A helix studded with charges, beside a strand and some loops, poses an awkward chemical problem. Glutamates, lysines and exposed backbone are all comfortable in water, so a binder has to replace the hydrogen bonds it displaces while finding nonpolar surface to bury. Our site was such a patch, on a DUF7768 domain-containing protein from Eubacteriales, and our binder was a nanobody.

The target: MKLIYICSPYRGDTESNAAKARGYCRFACREGVVPIAPHLIYPQFLDDDIPEERETAMHLGTELLKRCDELWVFGDRISEGMKAELEAAEKSGIKIRYFKERGGEIHEDMA

The starting nanobody: DVQLVESGGGLVQPGGSLRLSCAASGFTFSTYLMSWFRQAPGKEREFIGAIFAISRETYYADSEKGRFTISRDNSKNTLYLQMNSLRPEDTAVYYCAATRSGRPRSLDDYEYWGQGTLVTVSS

The predicted pose of the binder on its target:
Amino acid sequence: MKLIYICSPYRGDTESNAAKARGYCRFACREGVVPIAPHLIYPQFLDDDIPEERETAMHLGTELLKRCDELWVFGDRISEGMKAELEAAEKSGIKIRYFKERGGEIHEDMA
Amino acid sequence: DVQLVESGGGLVQPGGSLRLSCAASGFTFSTYLMSWFRQAPGKEREFIGAIFAISRETYYADSEKGRFTISRDNSKNTLYLQMNSLRPEDTAVYYCAATRSGRPRSLDDYEYWGQGTLVTVSS
Repeated sequence: MKLIYICSPYRGDTESNAAKARGYCRFACREGVVPIAPHLIYPQFLDDDIPEERETAMHLGTELLKRCDELWVFGDRISEGMKAELEAAEKSGIKIRYFKERGGEIHEDMA
Repeated sequence: DVQLVESGGGLVQPGGSLRLSCAASGFTFSTYLMSWFRQAPGKEREFIGAIFAISRETYYADSEKGRFTISRDNSKNTLYLQMNSLRPEDTAVYYCAATRSGRPRSLDDYEYWGQGTLVTVSS
């Protein structure tokens, strides 16, 4: 099974964004992959509002990303944190796939 | 339907310059790594260079040092290849290609290909 880094917004409305991220992980499970969402994990023990801890979380996320098969992007905008993850995926040669939610359903953004 | 259409090819004298375009449609251009390839008569298709979707950084085959520049305009869904100091050995059909692979390792990693544009460099 492929290991998939889940890339979606966190900052701002963190409860809403976390709930959405849980839904994205559930979608990935149904697609038959192993989802990993660092923004559902690291806030349990790192404070995103403390700059050094946010930097640590980003670094740890990058190390985790290097071990993933693909990065899956969810949502209709790319935050600064998400852009950093996407650039890291490019540098690491990791395939990037984009997904949108329409009418409560998640679809891969075509090509 | 997905299309990649190259244009701008033609006859140019040695030492001249030429700018190729690749117009993309039918897919989300801004999320794809884009590459240029060429195929000279009697030879295999060879990699020229690529440009990343997000970082916009470029990388090139070792053989193409400093004469060719790749750029992209996501607002126009267009990829460009600027070729300077052209030589007769640059005569080839030039192709653009697209992939969501982070760093493609073979021709099979490219999802979409254009039909090519001919560049002839001759006195």

Every structure and outcome here was computed with a structural model, so the effects are plausible but unmeasured. Numbering runs sequentially along each chain, with no antibody scheme. Each design was made from the running best, initially the starting nanobody, which had no well-defined position on the target.

## Design 1: E111Y

Here's what E111Y, in the binding loop CDR3, did to this binder: it raised the predicted affinity. The nanobody now settled onto the target, although its new tyrosine only grazed the target's Lys95. So light a touch hardly explains the gain, and removing a negative charge may also have mattered. The mutation was carried forward.

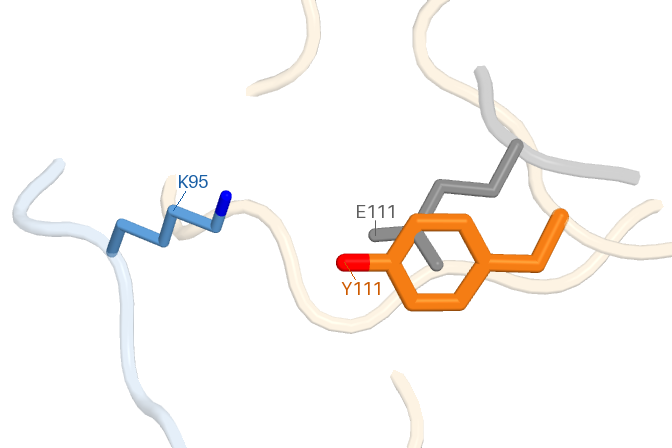
E111Y near the target's Lys95, with the old side chain gray, the new one orange and target residues blue. In every panel, a dashed line is a polar contact in that particular model; the discussion ignores those that don't recur across predictions.

## Design 2: R100K and R103F

In silico, the affinity of the CDR3 variant with R100K and R103F fell far below the running best. The binder's Arg100 had rested on the target's Tyr98 and hydrogen-bonded to the target backbone at Asp109 and Ala111, while its Arg103 had only brushed the target's Gly93. Afterward, no reliable binding geometry remained. Arg100 had more to lose, but the pair could not separate the effects.

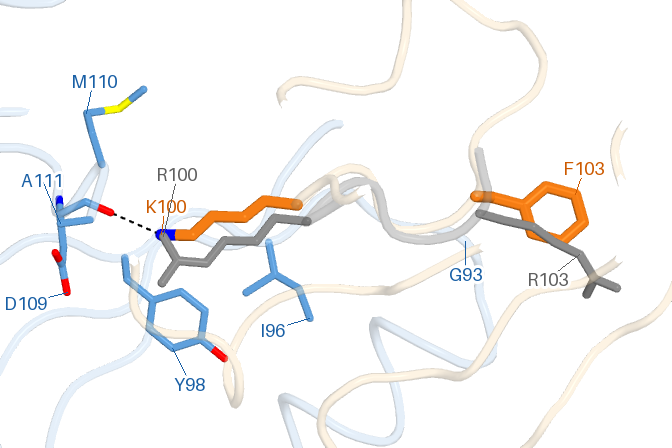
R100K and R103F, with target residues including Gly93, Tyr98, Asp109 and Ala111.

## Design 3: R100S

Following R100S alone, the modelled complex was much less stable. The binder lost its defined position. Serine is probably too short to replace an arginine that lay against the target's Tyr98 while reaching the backbone of its terminal loop.

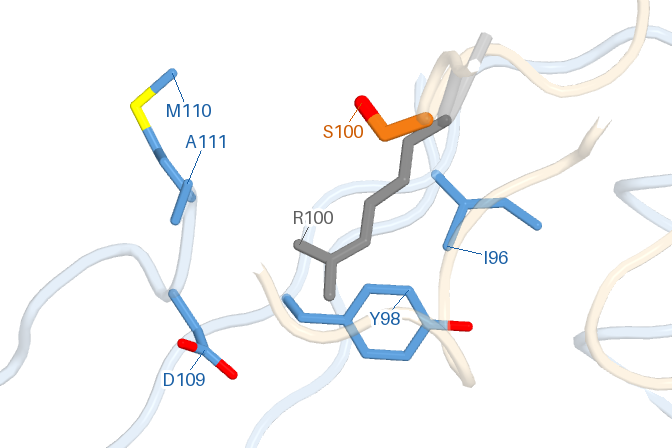
R100S, with the target's Ile96, Tyr98, Asp109, Met110 and Ala111.

## Design 4: A53S

Applied to the running best, A53S in CDR2 disfavored predicted binding. The backbone hydrogen bond to Glu90, on the target's helix, survived, and the serine even added a side-chain bond to that glutamate. The contacts therefore don't explain the decline. Perhaps the new bond did not repay the cost of stripping water from the hydroxyl.

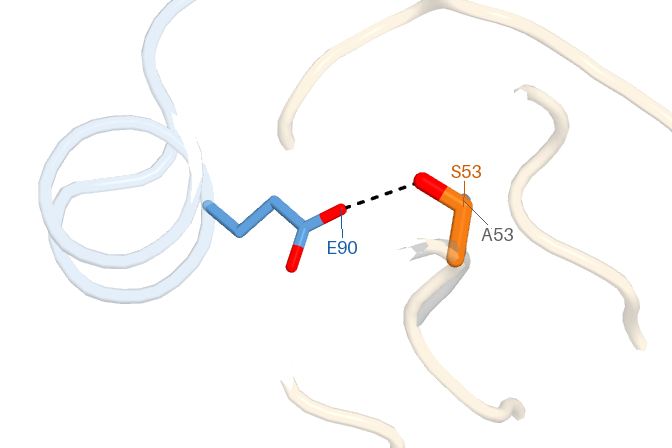
A53S beside the target's Glu90.

## Design 5: S55N

The binder with S55N, also in CDR2, was expected to bind less avidly than the running best. Its Ser55 had hydrogen-bonded to the target's Glu90 through both backbone and hydroxyl, and with asparagine the placement became uncertain. Asparagine can donate hydrogen bonds too, but its longer reach may not have suited the spacing.

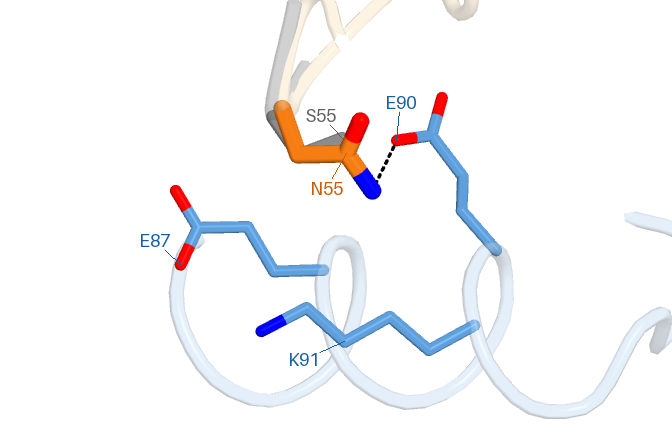
S55N, with the target's Glu87, Glu90 and Lys91.

## Design 6: F52I and S101L

Together, F52I in CDR2 and S101L in CDR3 sharply lowered the predicted affinity. The binder's Phe52 had lain against the target's Glu90, and its Ser101 had just reached the target's Lys95. The variant found no convincing fit. Trading a flat ring for a branched chain could have spoiled the packing, though either mutation might have been responsible.

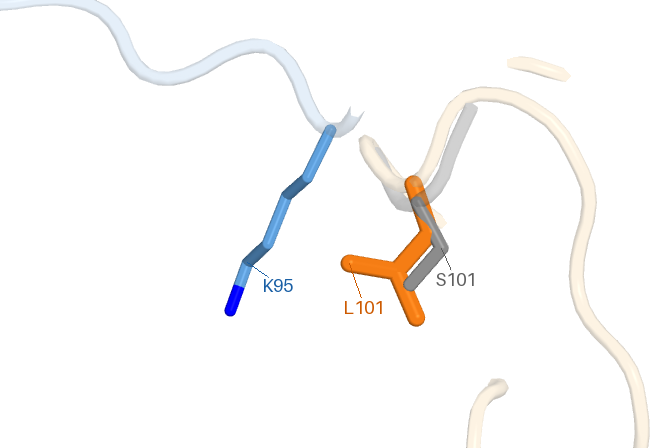
S101L near the target's Lys95, with the variant laid onto the earlier design's pose.

## Design 7: Y32M

With Y32M in CDR1, computed affinity declined steeply relative to the running best. The binder's Tyr32 had hydrogen-bonded to the backbone of the target's Met110. Methionine keeps some nonpolar bulk but has no hydroxyl, which may be why the complex lost its definition.

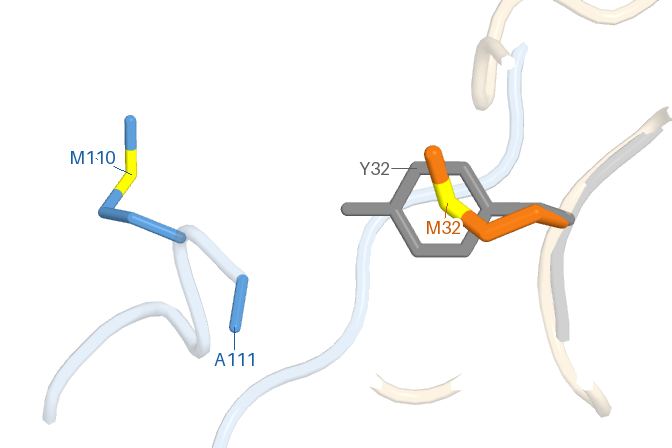
Y32M, with the target's Met110 and Ala111.

## Design 8: F52M

Following F52M, the predicted complex was far less stable. This time the binder's Phe52 changed alone, and that sufficed to unsettle the whole arrangement. A rigid, flat ring probably covered the carbon stem of the target's Glu90 better than a flexible chain could.

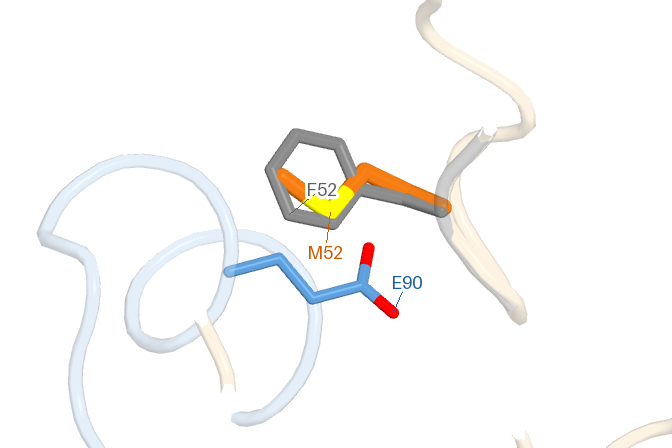
F52M near the target's Glu90, with the variant laid onto the earlier design's pose.

## Design 9: Y32N

Applied to the running best, Y32N strongly disfavored binding in the model. Asparagine offered a polar group, yet no dependable interface formed. Taken with the methionine result, this suggested that bonding to the target's Met110 backbone needed both tyrosine's reach and its polar tip.

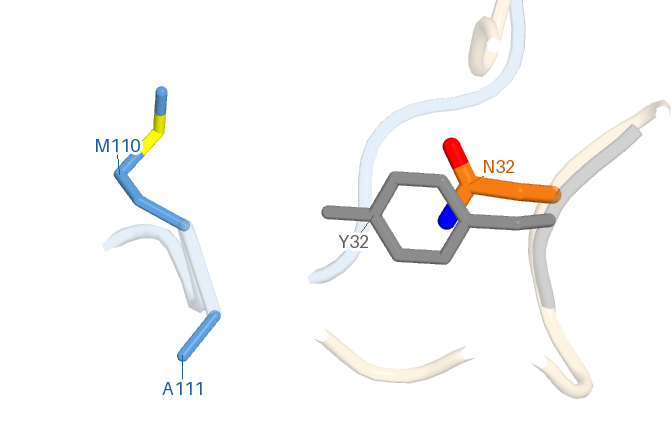
Y32N, with the target's Met110 and Ala111.

## Design 10: S101I and Y112H

The binder with S101I and Y112H, both in CDR3, was predicted to bind more avidly than the running best. Where serine had only skimmed the target's Lys95, isoleucine packed against it. Remember that lysine carries a long hydrocarbon stem beneath its charge. Meanwhile, the binder's Tyr112 had faintly touched the target's Met110, and histidine made no lasting contact.

CDR2 gained too: Ser55 settled against the target's Glu87, and the binder's Glu57 formed a salt bridge with the target's Lys91. The isoleucine is a tempting explanation, but neither mutation was tested alone. Both joined E111Y in the running best.

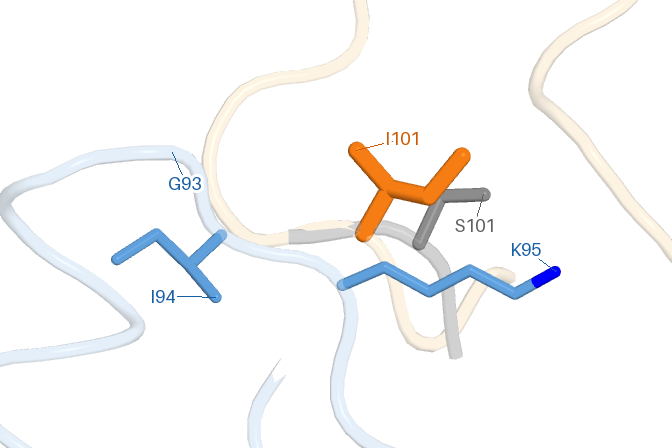
S101I, with the target's Gly93, Ile94 and Lys95.

## Design 11: I54L and I101V

Here's what I54L in CDR2 and I101V in CDR3 did: they greatly lowered the predicted affinity. The binder's Ile54 had nestled among Lys83, Leu86, Glu87 and Glu90 of the target's helix, its backbone bonded to Glu90, while its Ile101 leaned on the target's Lys95. Moving one branch and trimming one carbon left no clear binding mode, suggesting a close shape requirement at one or both positions.

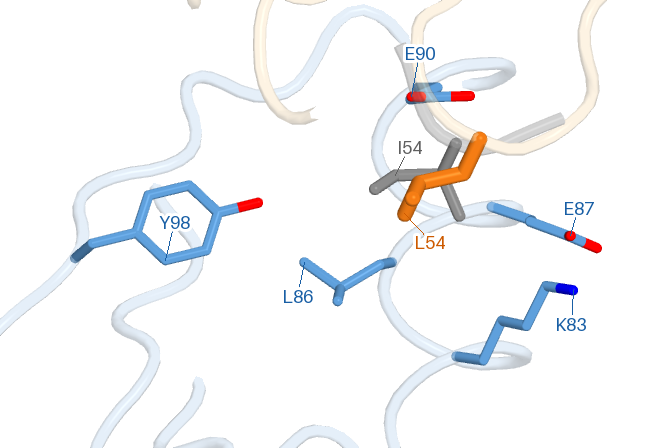
I54L, with the target's Lys83, Leu86, Glu87, Glu90 and Tyr98.

## Design 12: T31S

In silico, the T31S variant's affinity declined relative to the running best. Both threonine and serine at this CDR1 position sat against the target's Tyr98, so no lost partner explained it. Threonine's methyl group may have made the fit snugger or steadied the loop.

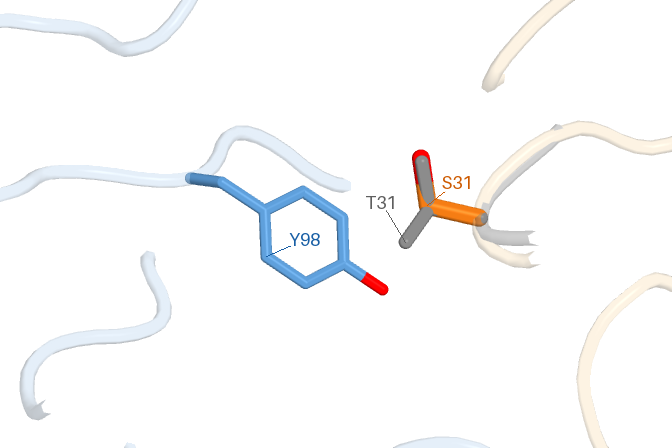
T31S beside the target's Tyr98.

## Design 13: Y32K and I54T

Following Y32K in CDR1 and I54T in CDR2, the modelled complex was much less stable. The binder no longer had a definite place. The pair removed the tyrosine that bonded to the target's Met110 and put a smaller, polar residue where isoleucine had met the helix. Either could have been costly.

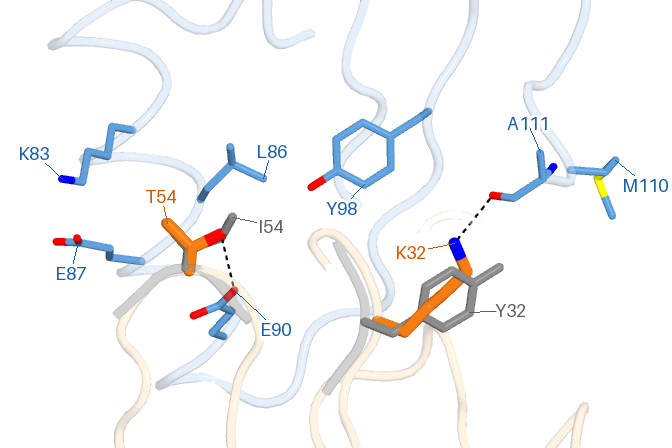
Y32K and I54T, with target residues including Leu86, Glu90, Met110 and Ala111.

## Design 14: S55G

Applied to the running best, S55G heavily disfavored predicted binding. The binder's Ser55 had rested on the target's Glu87 and bonded to its Glu90, and with glycine no trustworthy fit emerged. Glycine removes the hydroxyl and loosens the backbone. Since asparagine also fared poorly, this position seemed to need a short hydrogen-bond donor.

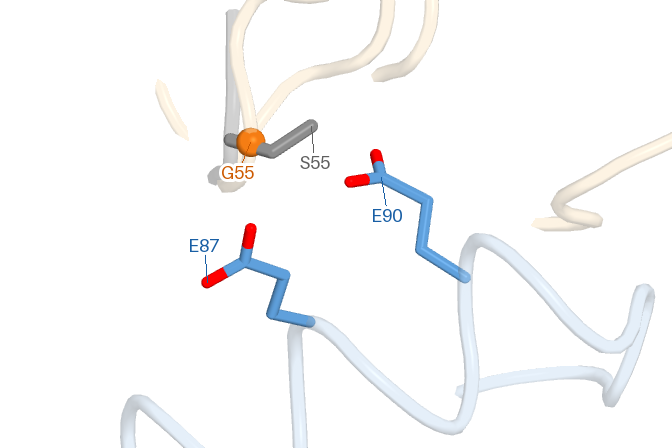
S55G, with the target's Glu87 and Glu90.

## Design 15: T28A

The binder with T28A, in CDR1, was expected to bind less avidly than the running best. Threonine and alanine each made only glancing contact with the target's Ala111, so the contacts left this result unexplained.

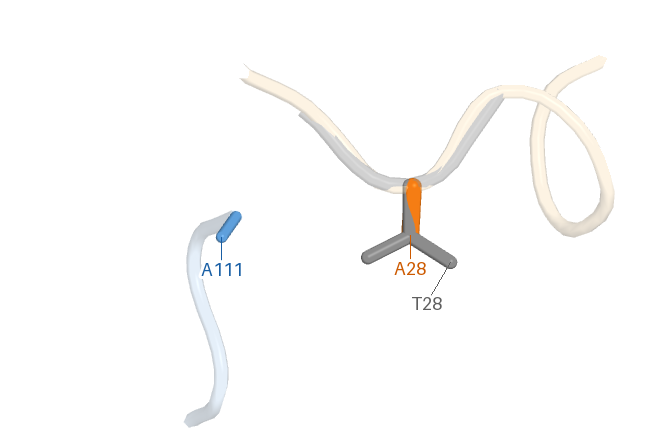
T28A near the target's Ala111.

## Design 16: R100K

On its own, R100K in CDR3 drastically lowered the computed affinity. The binder's Arg100 had paired backbone to backbone with the target's Ile96, lain on its Tyr98, and bonded to its backbone at Asp109 and Ala111. Lysine kept the charge, yet the binder's position became unresolved, as with serine. What mattered was probably arginine's flat guanidinium group, which can donate hydrogen bonds across a broad edge.

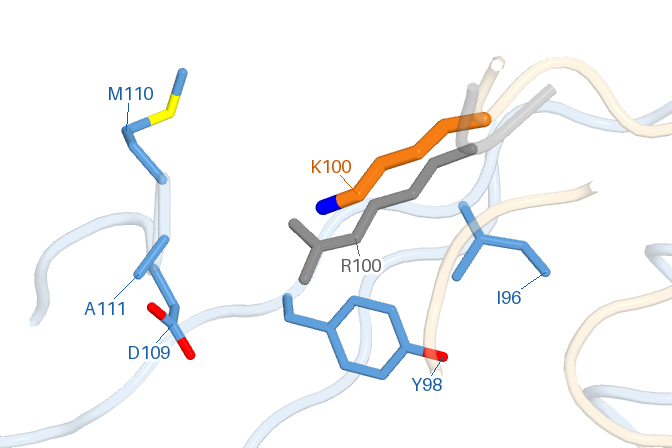
R100K, with the target's Ile96, Tyr98, Asp109, Met110 and Ala111.

## Design 17: I54Y and G102T

With I54Y in CDR2 and G102T in CDR3, affinity in silico declined relative to the running best. The binder's Tyr54 kept most of the helix contacts, exchanged the target's Lys83 for Ile78, and hydrogen-bonded to the target's Tyr98. The binder's Gly102 had paired with the backbone of the target's Ile94. Threonine bonded there through its side chain instead, and pressed on the target's Glu90.

Elsewhere, the binder's Tyr32 gained packing against the target's Ala111 but lost its bond to Met110. The binder's Arg100 lost its pairing with the target's Ile96, and its Ile101 left the target's Lys95. The added bulk may have pushed CDR3 out of register, though neither mutation could be singled out.

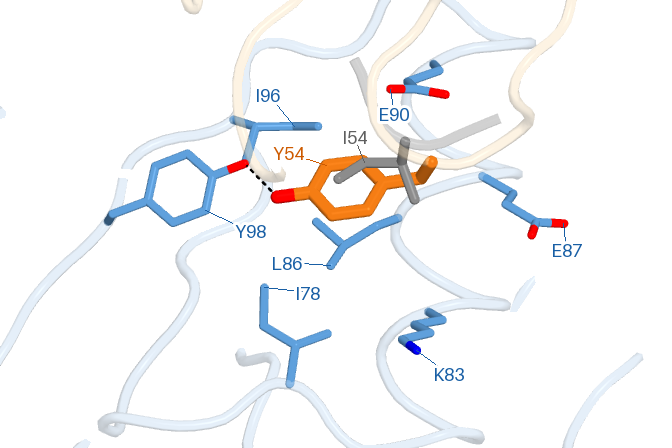
I54Y, with target residues including Ile78, Lys83, Leu86, Glu90 and Tyr98.

## Design 18: I54L and I101Y

Following I54L and I101Y, the predicted complex was far less stable. Again, replacing the isoleucines that met the target's helix and Lys95 left no settled interface. Leucine at binder position 54 was shared with Design 11, which made it a suspect, but position 101 changed both times.

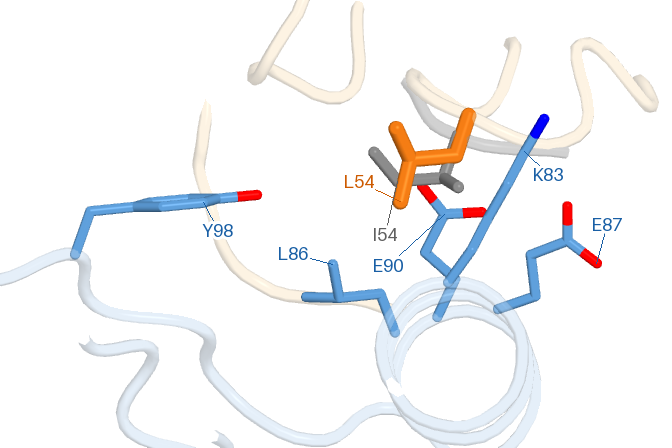
I54L, with the target's Lys83, Leu86, Glu87, Glu90 and Tyr98.

## Design 19: L33M and R103I

Applied to the running best, L33M in CDR1 and R103I in CDR3 favored predicted binding. Neither leucine nor methionine at binder position 33 touched the target consistently, and isoleucine lay against the target's Gly93 as arginine had. The gains appeared elsewhere: the binder's Tyr32 and Phe52 now packed against the target's Ala111 and Lys91, respectively. Either mutation may have adjusted how the loops sat, and both were kept.

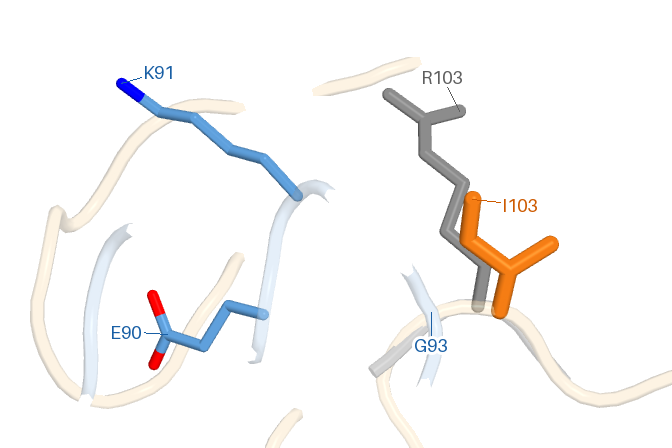
R103I, with the target's Glu90, Lys91 and Gly93.

## What this target asks of a binder

Design 19 was the best overall, carrying L33M, S101I, R103I, E111Y and Y112H. Its predicted binding was far better than the starting nanobody's, and its interface was modelled with confidence.

Its sequence: DVQLVESGGGLVQPGGSLRLSCAASGFTFSTYMMSWFRQAPGKEREFIGAIFAISRETYYADSEKGRFTISRDNSKNTLYLQMNSLRPEDTAVYYCAATRIGIPRSLDDYYHWGQGTLVTVSS

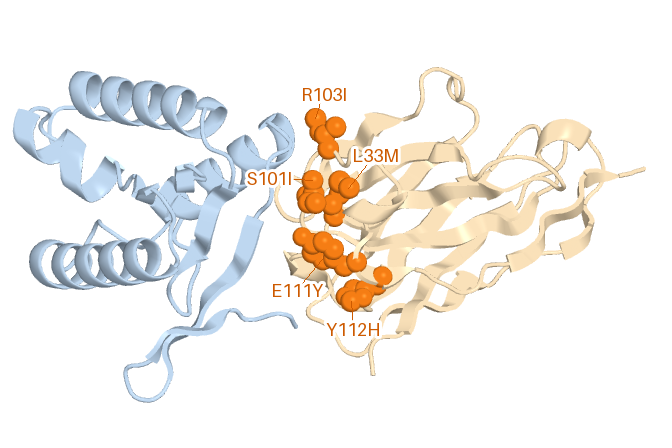
The whole final complex, with the target pale blue, the binder pale orange and side chains that differ from the start as orange spheres.

Against the target's helix, the predictions favored a CDR2 fitted closely around the target's Glu90: a flat aromatic at Phe52, a small Ala53, a branched nonpolar Ile54 and a short hydroxyl at Ser55. The backbone of binder positions 53 to 55 bonded to that glutamate, while the acidic Glu57 met the target's Lys91.

Along the target's strand and loops, they favored the binder's Arg100 and Tyr32 for reaching exposed backbone, and its Thr31 against the target's Tyr98. In CDR3, Arg100 and Gly102 paired with the target backbone, and isoleucines at 101 and 103 supplied packing, although each arrived with another mutation. At the periphery, binder position 111 did better with tyrosine than glutamate, and position 28 with threonine than alanine.

The predictions argued against added bulk that disturbs the backbone pairing, and against assuming that an extra hydrogen bond will help. Above all, they argued against treating similar residues as interchangeable: lysine for the binder's Arg100 kept the charge, and methionine for its Phe52 kept the nonpolar character, but this site appeared to want their shapes as well.